The binder, a nanobody, covers a patch of a DUF503 domain-containing protein from Zooshikella that comprises one end of a helix, nearby strands and their adjoining loops. All effects on binding are predictions drawn from computer-built structures of the interface, and nothing is measured. Numbering is sequential along each chain and follows no antibody scheme.

Target sequence: MHIRLIIFSLQLPGCRSLKEKRQRMAGFKDKFGRLSNVAVTESDYHNSHDLAEWNAVIISKDKQTIERITSQIESGLTSMDVVITEVKSEWI

Starting binder: QVQLVESGGGLVQAGGSLRLSCAASGSISSFLQTGWYRQAPGKQRELVAAIINTGRIYYADSVKGRFTLSRDNAKNTVYLQMNSLKPEDTAVYYCNVYYGRFYWGQGTQVTVSS

The predicted pose of the binder on its target:
């Protein structure tokens, strides 16, 4: 069984309010937080309108499955008009 | 492996223009994100402009209307056209891509004199 922790540092260019940030990021949590083998949570910058930090934890028997889900999360972030500024990851 | 080679930096007077180029070893249309960051002495590196895989382009507020990011997929090259340059634009400019991880160029110096 493999477990991966990923910390995404994000910027939302043109985002002018916390309300706008919450609307953009709500789709991310709804899409990826409902997967049975994925947990996501916002971990920093809660009071920033244009910065965010999100953690993802992914579990699977197969590392290739975890890598595929990671790629789906990355594509999902960019499709929500979010720029990835830093990624930290580790296998547990 | 992605390799990035920046060019086009230099010294220019305020109000002038420069065009930065970044040649990539891989197909730039397959990258999730391609962009330019800059770092002035004693300051943190900051996003200048980025194009994401949907084709949307984002600019820092400080450069909007003055800088234009573009890409040429046939040449695997990303450009940053910098117009109406100001002394506060003085920095090392880094090309970067995100493709499973971040890849960075070596940086090119831009110096804007008053």
């Amino acid at each position: 069984m493999h477990i991966r922790l990923i910390i995404f540092s994000l910027q939302l260019p043109g985002c002018r309010s916390l309300k706008e940030k919450r609307q953009r990021m709500a789709g991310f949590k709804d899409k990826f937080g409902r997967l049975s083998n994925v947990a996501v949570t916002e971990s920093d910058y809660h009071n920033s309108h244009d910065l965010a930090e999100w953690n993802a934890v992914i579990i699977s028997k197969d590392k290739q499955t975890i890598e595929r889900i990671t790629s789906q999360i990355e594509s999902g972030l960019t499709s929500m008009d979010v720029v990835i500024t830093e990624v930290k990851s580790e296998w547990i | 492996q992605v390799q990035l080679v920046e060019s086009g930096g230099g010294l220019v007077q305020a109000g002038g223009s420069l065009r930065l180029s970044c040649a990539a070893s891989g197909s730039i249309s397959s990258f999730l994100q391609t962009g330019w960051y800059r770092q002035a002495p004693g300051k943190q590196r900051e996003l200048v402009a980025a194009i994401i895989n949907t084709g949307r382009i984002y600019y820092a507020d400080s450069v909007k209307g003055r800088f234009t990011l573009s890409r040429d997929n046939a040449k695997n090259t990303v450009y940053l056209q910098m117009n109406s340059l100001k002394p506060e634009d003085t920095a090392v400019y880094y090309c970067n891509v995100y493709y499973g991880r971040f890849y960075w160029g070596q940086g090119t110096q831009v110096t804007v004199s008053s």

Each round is compared with the incumbent, the best design up to that point.

Round 1 tests L32I + Y98F. The binder's Leu32, in CDR1, lies against Glu74, Ser75 and Thr78 of the target helix. Its Tyr98, in CDR3, hydrogen-bonds to Glu74 and packs against that residue and the target's Ile84 and Val87. With both swaps in place, predicted binding is about the same, and the starting design remains the incumbent. Ile32 reaches only Glu74, while Phe98 loses the hydrogen bond but keeps all the packing, suggesting that the ring matters more than the hydroxyl.

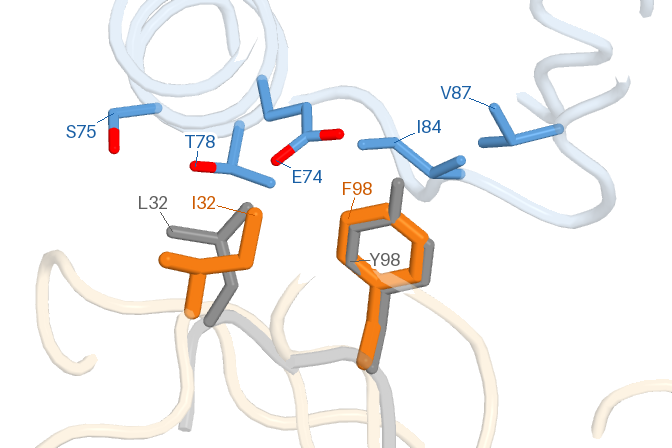
L32I + Y98F near target Glu74, Thr78, Ile84 and Val87, with old side chains gray, new ones orange and target residues blue. The close-ups each come from a single predicted structure, whose polar contacts are dashed; the description keeps to bonds found in a majority of the models.

Round 2, L32V + Y98E, replaces the same helix-facing leucine and strand-contacting tyrosine. The predicted consequence is weakened binding. No reliable pose emerges, so the new contacts are unknown. Valine has less reach, and glutamate would bring negative charge close to the target's Glu74.

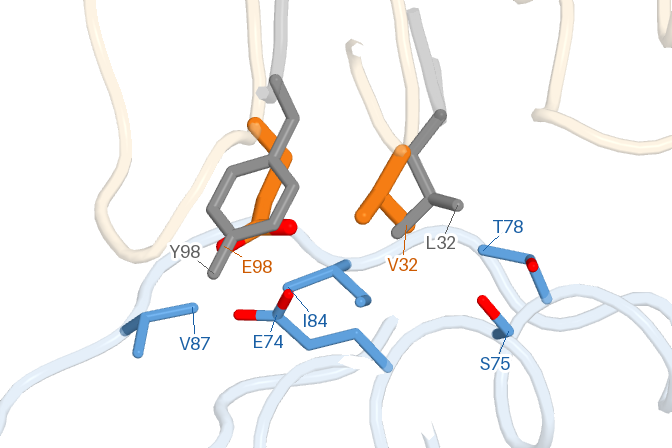
L32V + Y98E near target Glu74, Thr78, Ile84 and Val87.

Round 3 combines Y58R + Y98I. Besides Tyr98, it replaces the binder's Tyr58 in CDR2, which rests on target Pro13, Asp81 and Val83 and hydrogen-bonds to Asp81. After these swaps, the binder is predicted to bind far more loosely. Its placement is uncertain, but losing two broad rings plausibly leaves nonpolar target surface poorly covered.

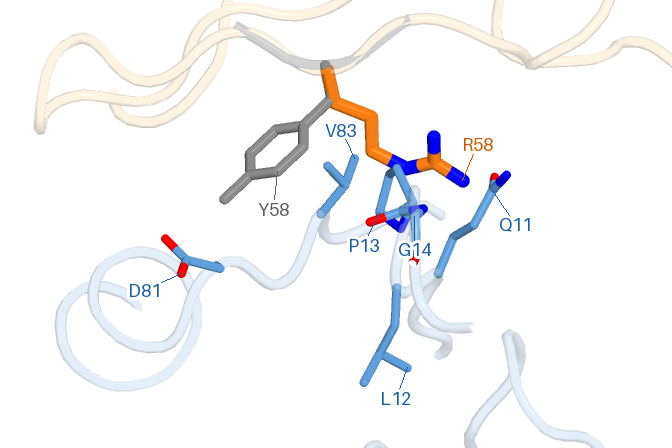
Y58R, with the variant laid onto the earlier pose, near target Pro13, Asp81 and Val83.

Round 4 pairs Q33R + Y98H, again removing the tyrosine beside target Glu74. The binder's Gln33, in CDR1, packs against target Val83 and Ile84 and hydrogen-bonds to the Ile84 backbone. With this pair in place, modelled binding is far weaker. The pose is again unresolved. Arginine may be too long for the glutamine's place, and histidine offers a smaller, more polar ring than tyrosine.

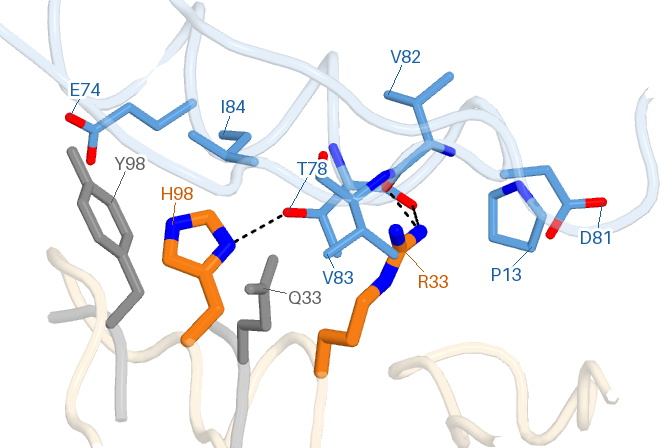
Q33R + Y98H near target Glu74, Val83 and Ile84.

Round 5 introduces I52N + Y99Q. The binder's Ile52, in CDR2, touches target Thr78, while Tyr99 in CDR3 has no stable target contact. The predicted consequence is strengthened binding, and this design becomes the incumbent. Asn52 hydrogen-bonds to the Thr78 backbone, and Gln99 stays clear of the target. A short amide may suit the exposed backbone at the helix end, although the two swaps are not separated.

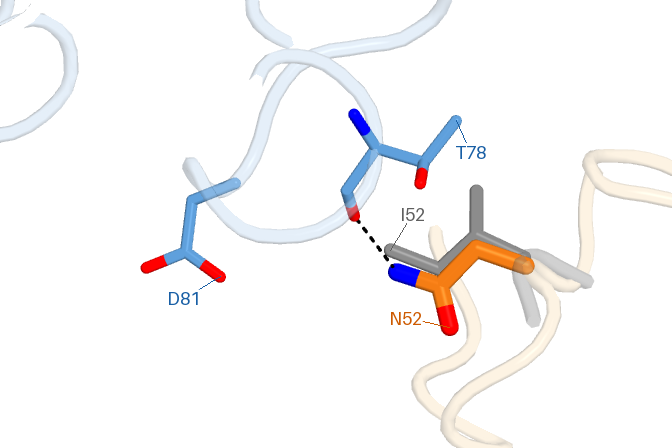
I52N near target Thr78 and Asp81.

Round 6 applies Y98N + F102K to CDR3, where Tyr98 spans helix and strand and Phe102 lies along target Ile84, Thr85 and Glu86. After these swaps, the binder is expected to bind far more loosely. Asn98 keeps a hydrogen bond to target Glu74 but none of the packing, and Lys102 only grazes the target. The pose shifts, and new CDR2 hydrogen bonds apparently cannot make up for two missing rings.

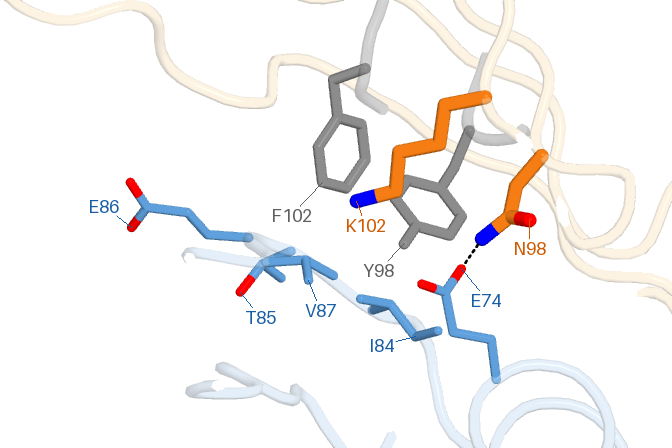
Y98N + F102K near target Glu74 and Ile84 through Val87.

Round 7 tests R56E + Y58F. In CDR2, Arg56 forms a salt bridge with target Asp81, and Tyr58 hydrogen-bonds to the same residue. With both swaps in place, predicted binding is about the same, and the incumbent stays. Glu56 sets like charge beside Asp81, while Phe58 retains the tyrosine's packing. New contacts from the binder's Asn53 and Thr54 to target Thr78 and Ser79 may offset the lost polar bonds.

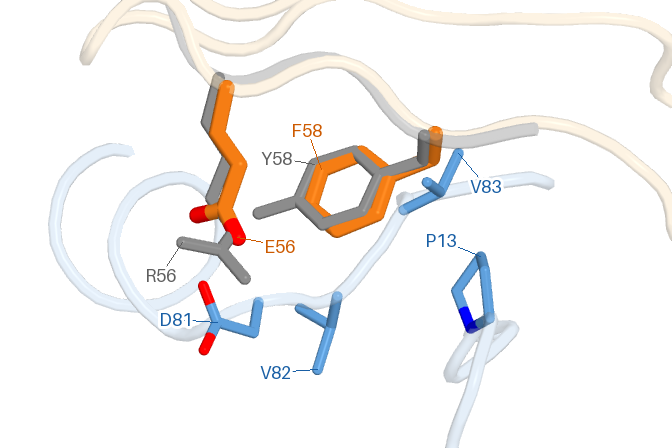
R56E + Y58F near target Pro13, Asp81 and Val83.

Round 8, R56K + G100N, changes the arginine paired with target Asp81 and a CDR3 glycine that skims target Glu74. The predicted consequence is preserved binding, with no change of incumbent. Lys56 maintains the salt bridge and Asn100 only brushes target Ser71 and Glu74, consistent with a little-altered interface.

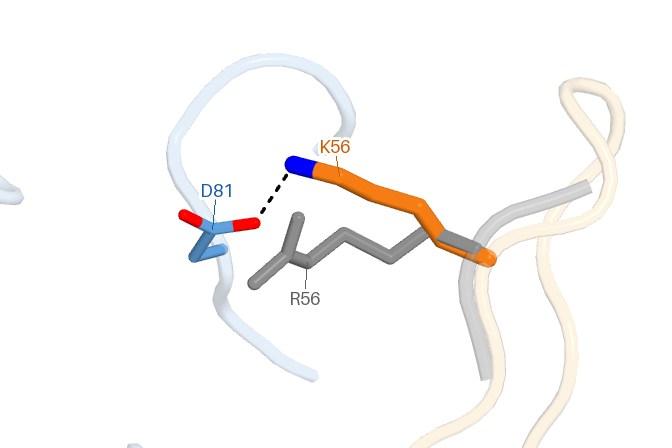
R56K beside target Asp81.

Round 9 combines L32T + Y98G. In the incumbent, Leu32 and Tyr98 both contact target Glu74, and the tyrosine also covers Ile84 and Val87. After these swaps, the binder is predicted to bind more loosely. Thr32 hydrogen-bonds to target Thr78, but Gly98 makes almost no contact. The pose moves and the binder's Gln33 loses its hold on the strand, suggesting that the ring helps seat the nanobody.

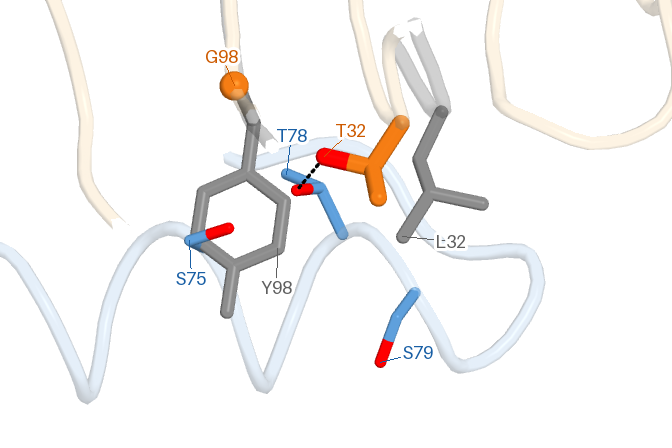
L32T + Y98G, with the old binder laid onto the new pose, near target Ser75, Thr78 and Ser79.

Round 10 tests N52I + Q99L. The binder's Asn52 bonds to the backbone of target Thr78, and Gln99 has no lasting contact. With this pair in place, computed binding is weaker. Ile52 packs against target Asp81 and Val83 but cannot supply the hydrogen bond, and the binder's Tyr58 loses Asp81. Leu99 remains off the target. The result fits a preference for asparagine at 52, though Q99L may contribute.

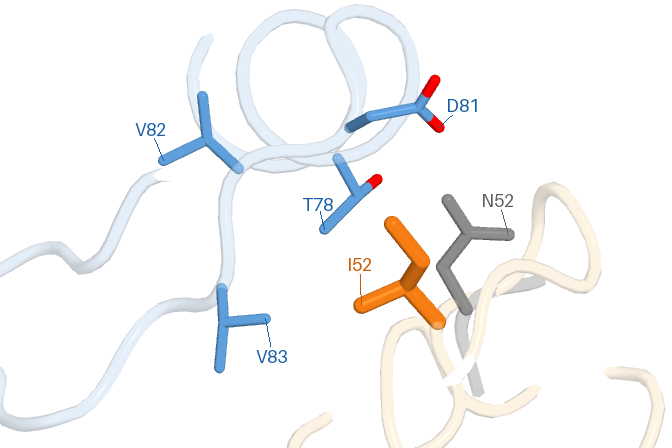
N52I near target Thr78, Asp81 and Val83.

Round 11 applies N53D + R56Y to CDR2, where Asn53 hydrogen-bonds to target Thr78 and Arg56 pairs with target Asp81. The predicted consequence is weakened binding. Asp53 keeps its hydrogen bond and Tyr56 packs against Asp81, but the salt bridge and the bond from the binder's Tyr58 disappear. Since round 7 tolerates losing both, the acid at 53 or the ring at 56 may share responsibility.

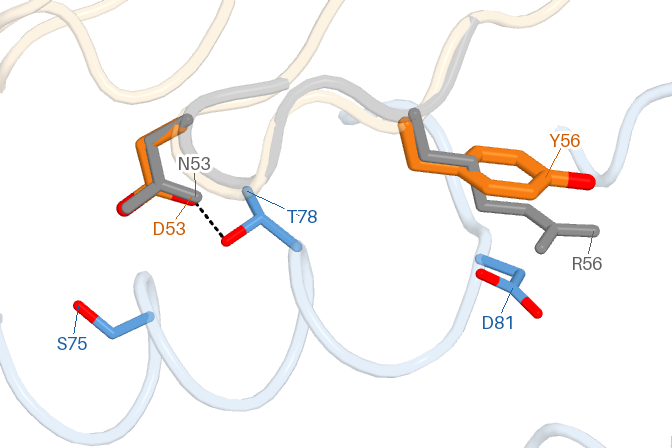
N53D + R56Y near target Ser75, Thr78 and Asp81.

Round 12, N52T + Q99L, again replaces the asparagine bonded to target Thr78 and the noncontacting glutamine. After these swaps, the binder is expected to bind more loosely. Thr52 makes only glancing contacts, and the binder's Leu47 and Ala50 leave target Val83. Threonine may be too short to reach the backbone, but Q99L again clouds the attribution.

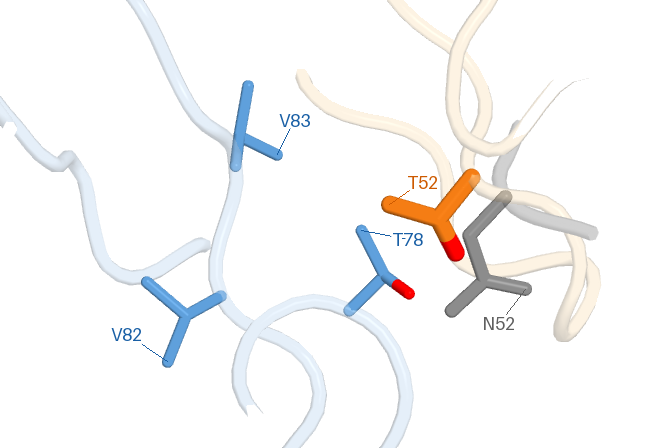
N52T near target Thr78, Val82 and Val83.

Round 13 pairs L32A + N52Q, altering the binder's contacts with Glu74 and the Thr78 backbone on the target helix. With both swaps in place, predicted binding is far weaker. Ala32 scarcely reaches the helix, and the longer Gln52 bonds to the backbone of target Val82 instead. Lost packing and a displaced amide could both contribute.

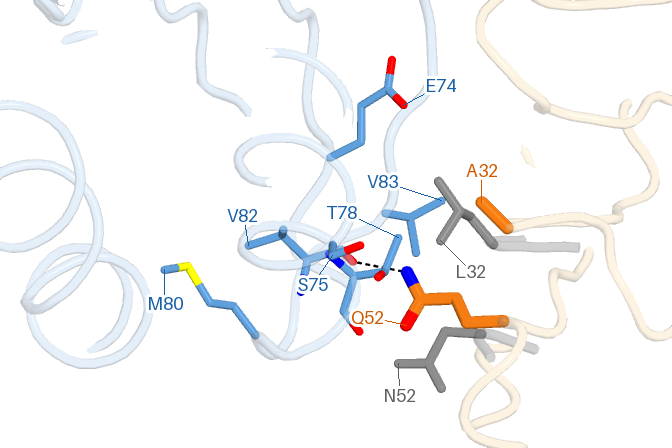
L32A + N52Q near target Glu74, Thr78 and Val82.

Round 14 introduces S29T + I57T, in CDR1 and CDR2 respectively, where neither original residue contacts the target consistently. The predicted consequence is strengthened binding, and both swaps pass into a new incumbent. Neither threonine makes a stable target contact, so the contacts do not explain the gain.

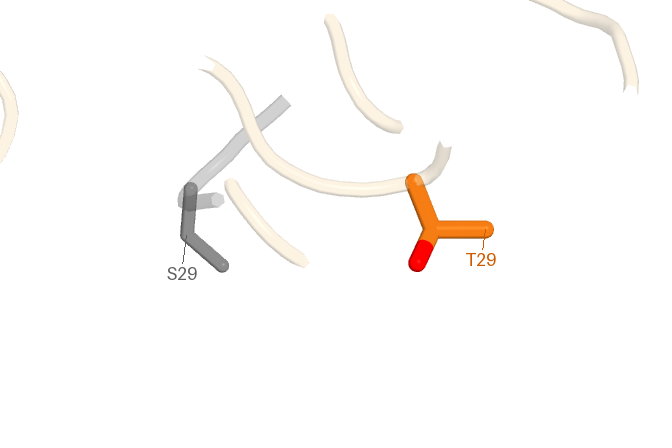
S29T, with the old binder laid onto the new pose and no target residue close enough to draw.

Round 15 tests T34S + Y58F. Thr34, in CDR1, has no persistent target contact, while Tyr58 covers target Pro13, Asp81 and Val83 and bonds to Asp81. After these swaps, the binder is predicted to bind more tightly, and the variant becomes the incumbent. Ser34 stays off the target, and Phe58 keeps the packing without the hydrogen bond. The binder's Asn52 adds a bond to the target Met80 backbone and, with Asn53, packs against Thr78. Closer seating of CDR2 may explain the gain, which belongs to the pair.

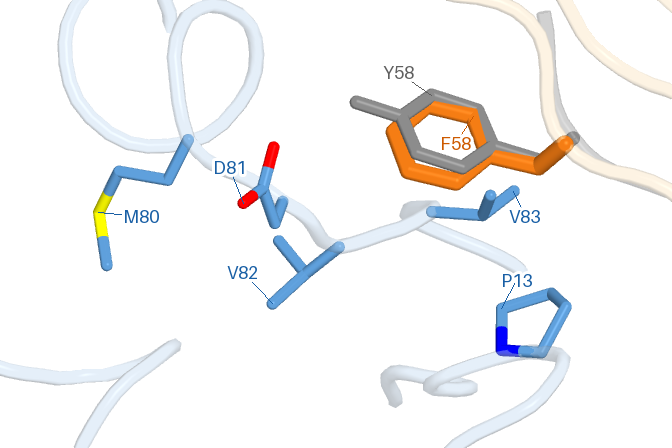
Y58F near target Pro13, Met80, Asp81 and Val83.

Round 16 combines R56G + F102R, replacing the binder's salt-bridge partner for target Asp81 and its ring over target Ile84, Thr85 and Glu86. With this pair in place, modelled binding is far weaker. Gly56 hardly meets Asp81, and Arg102 trades packing for a hydrogen bond to the Ile84 backbone. The binder's Leu32 and Leu47 also lose contacts. As in round 6, a flexible cation seems a poor substitute for the ring, though neither round isolates it.

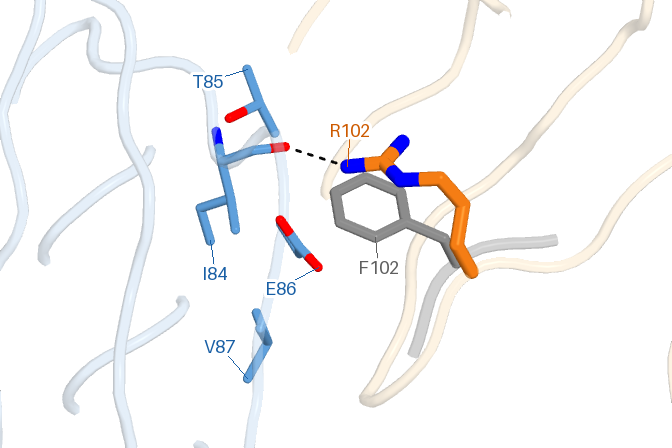
F102R near target Ile84, Thr85, Glu86 and Val87.

The best design overall is that of round 15, carrying S29T + T34S + I52N + I57T + Y58F + Y99Q. It is predicted to bind far better than the starting design, and its interface is modelled with confidence.

Final binder: QVQLVESGGGLVQAGGSLRLSCAASGSITSFLQSGWYRQAPGKQRELVAAINNTGRTFYADSVKGRFTLSRDNAKNTVYLQMNSLKPEDTAVYYCNVYQGRFYWGQGTQVTVSS

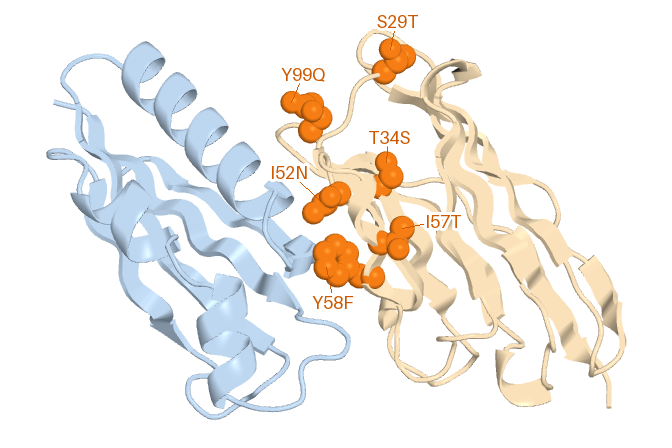
The final complex, with the target pale blue, the binder pale orange and side chains that differ from the start as orange spheres.

For this target, the predictions favor aromatic packing supported by short polar side chains, with the caveat that every swap is tested in a pair. Binder positions 58, 98 and 102 carry the rings: phenylalanine over target Pro13 and Val83, tyrosine or phenylalanine between Glu74 and Val87, and phenylalanine along Ile84 to Glu86. The hydroxyls at 58 and 98 appear dispensable. The target helix favors leucine or isoleucine at binder position 32 and asparagines at 52 and 53, while Gln33 holds the strand backbone and Leu47 and Ala50 cover target Val83. Arginine or lysine at 56 complements target Asp81, although that salt bridge seems optional. The predictions argue against replacing the rings with small, aliphatic or charged residues or histidine, shrinking position 32, placing arginine at 33, or exchanging the asparagine at 52 for a longer or branched side chain.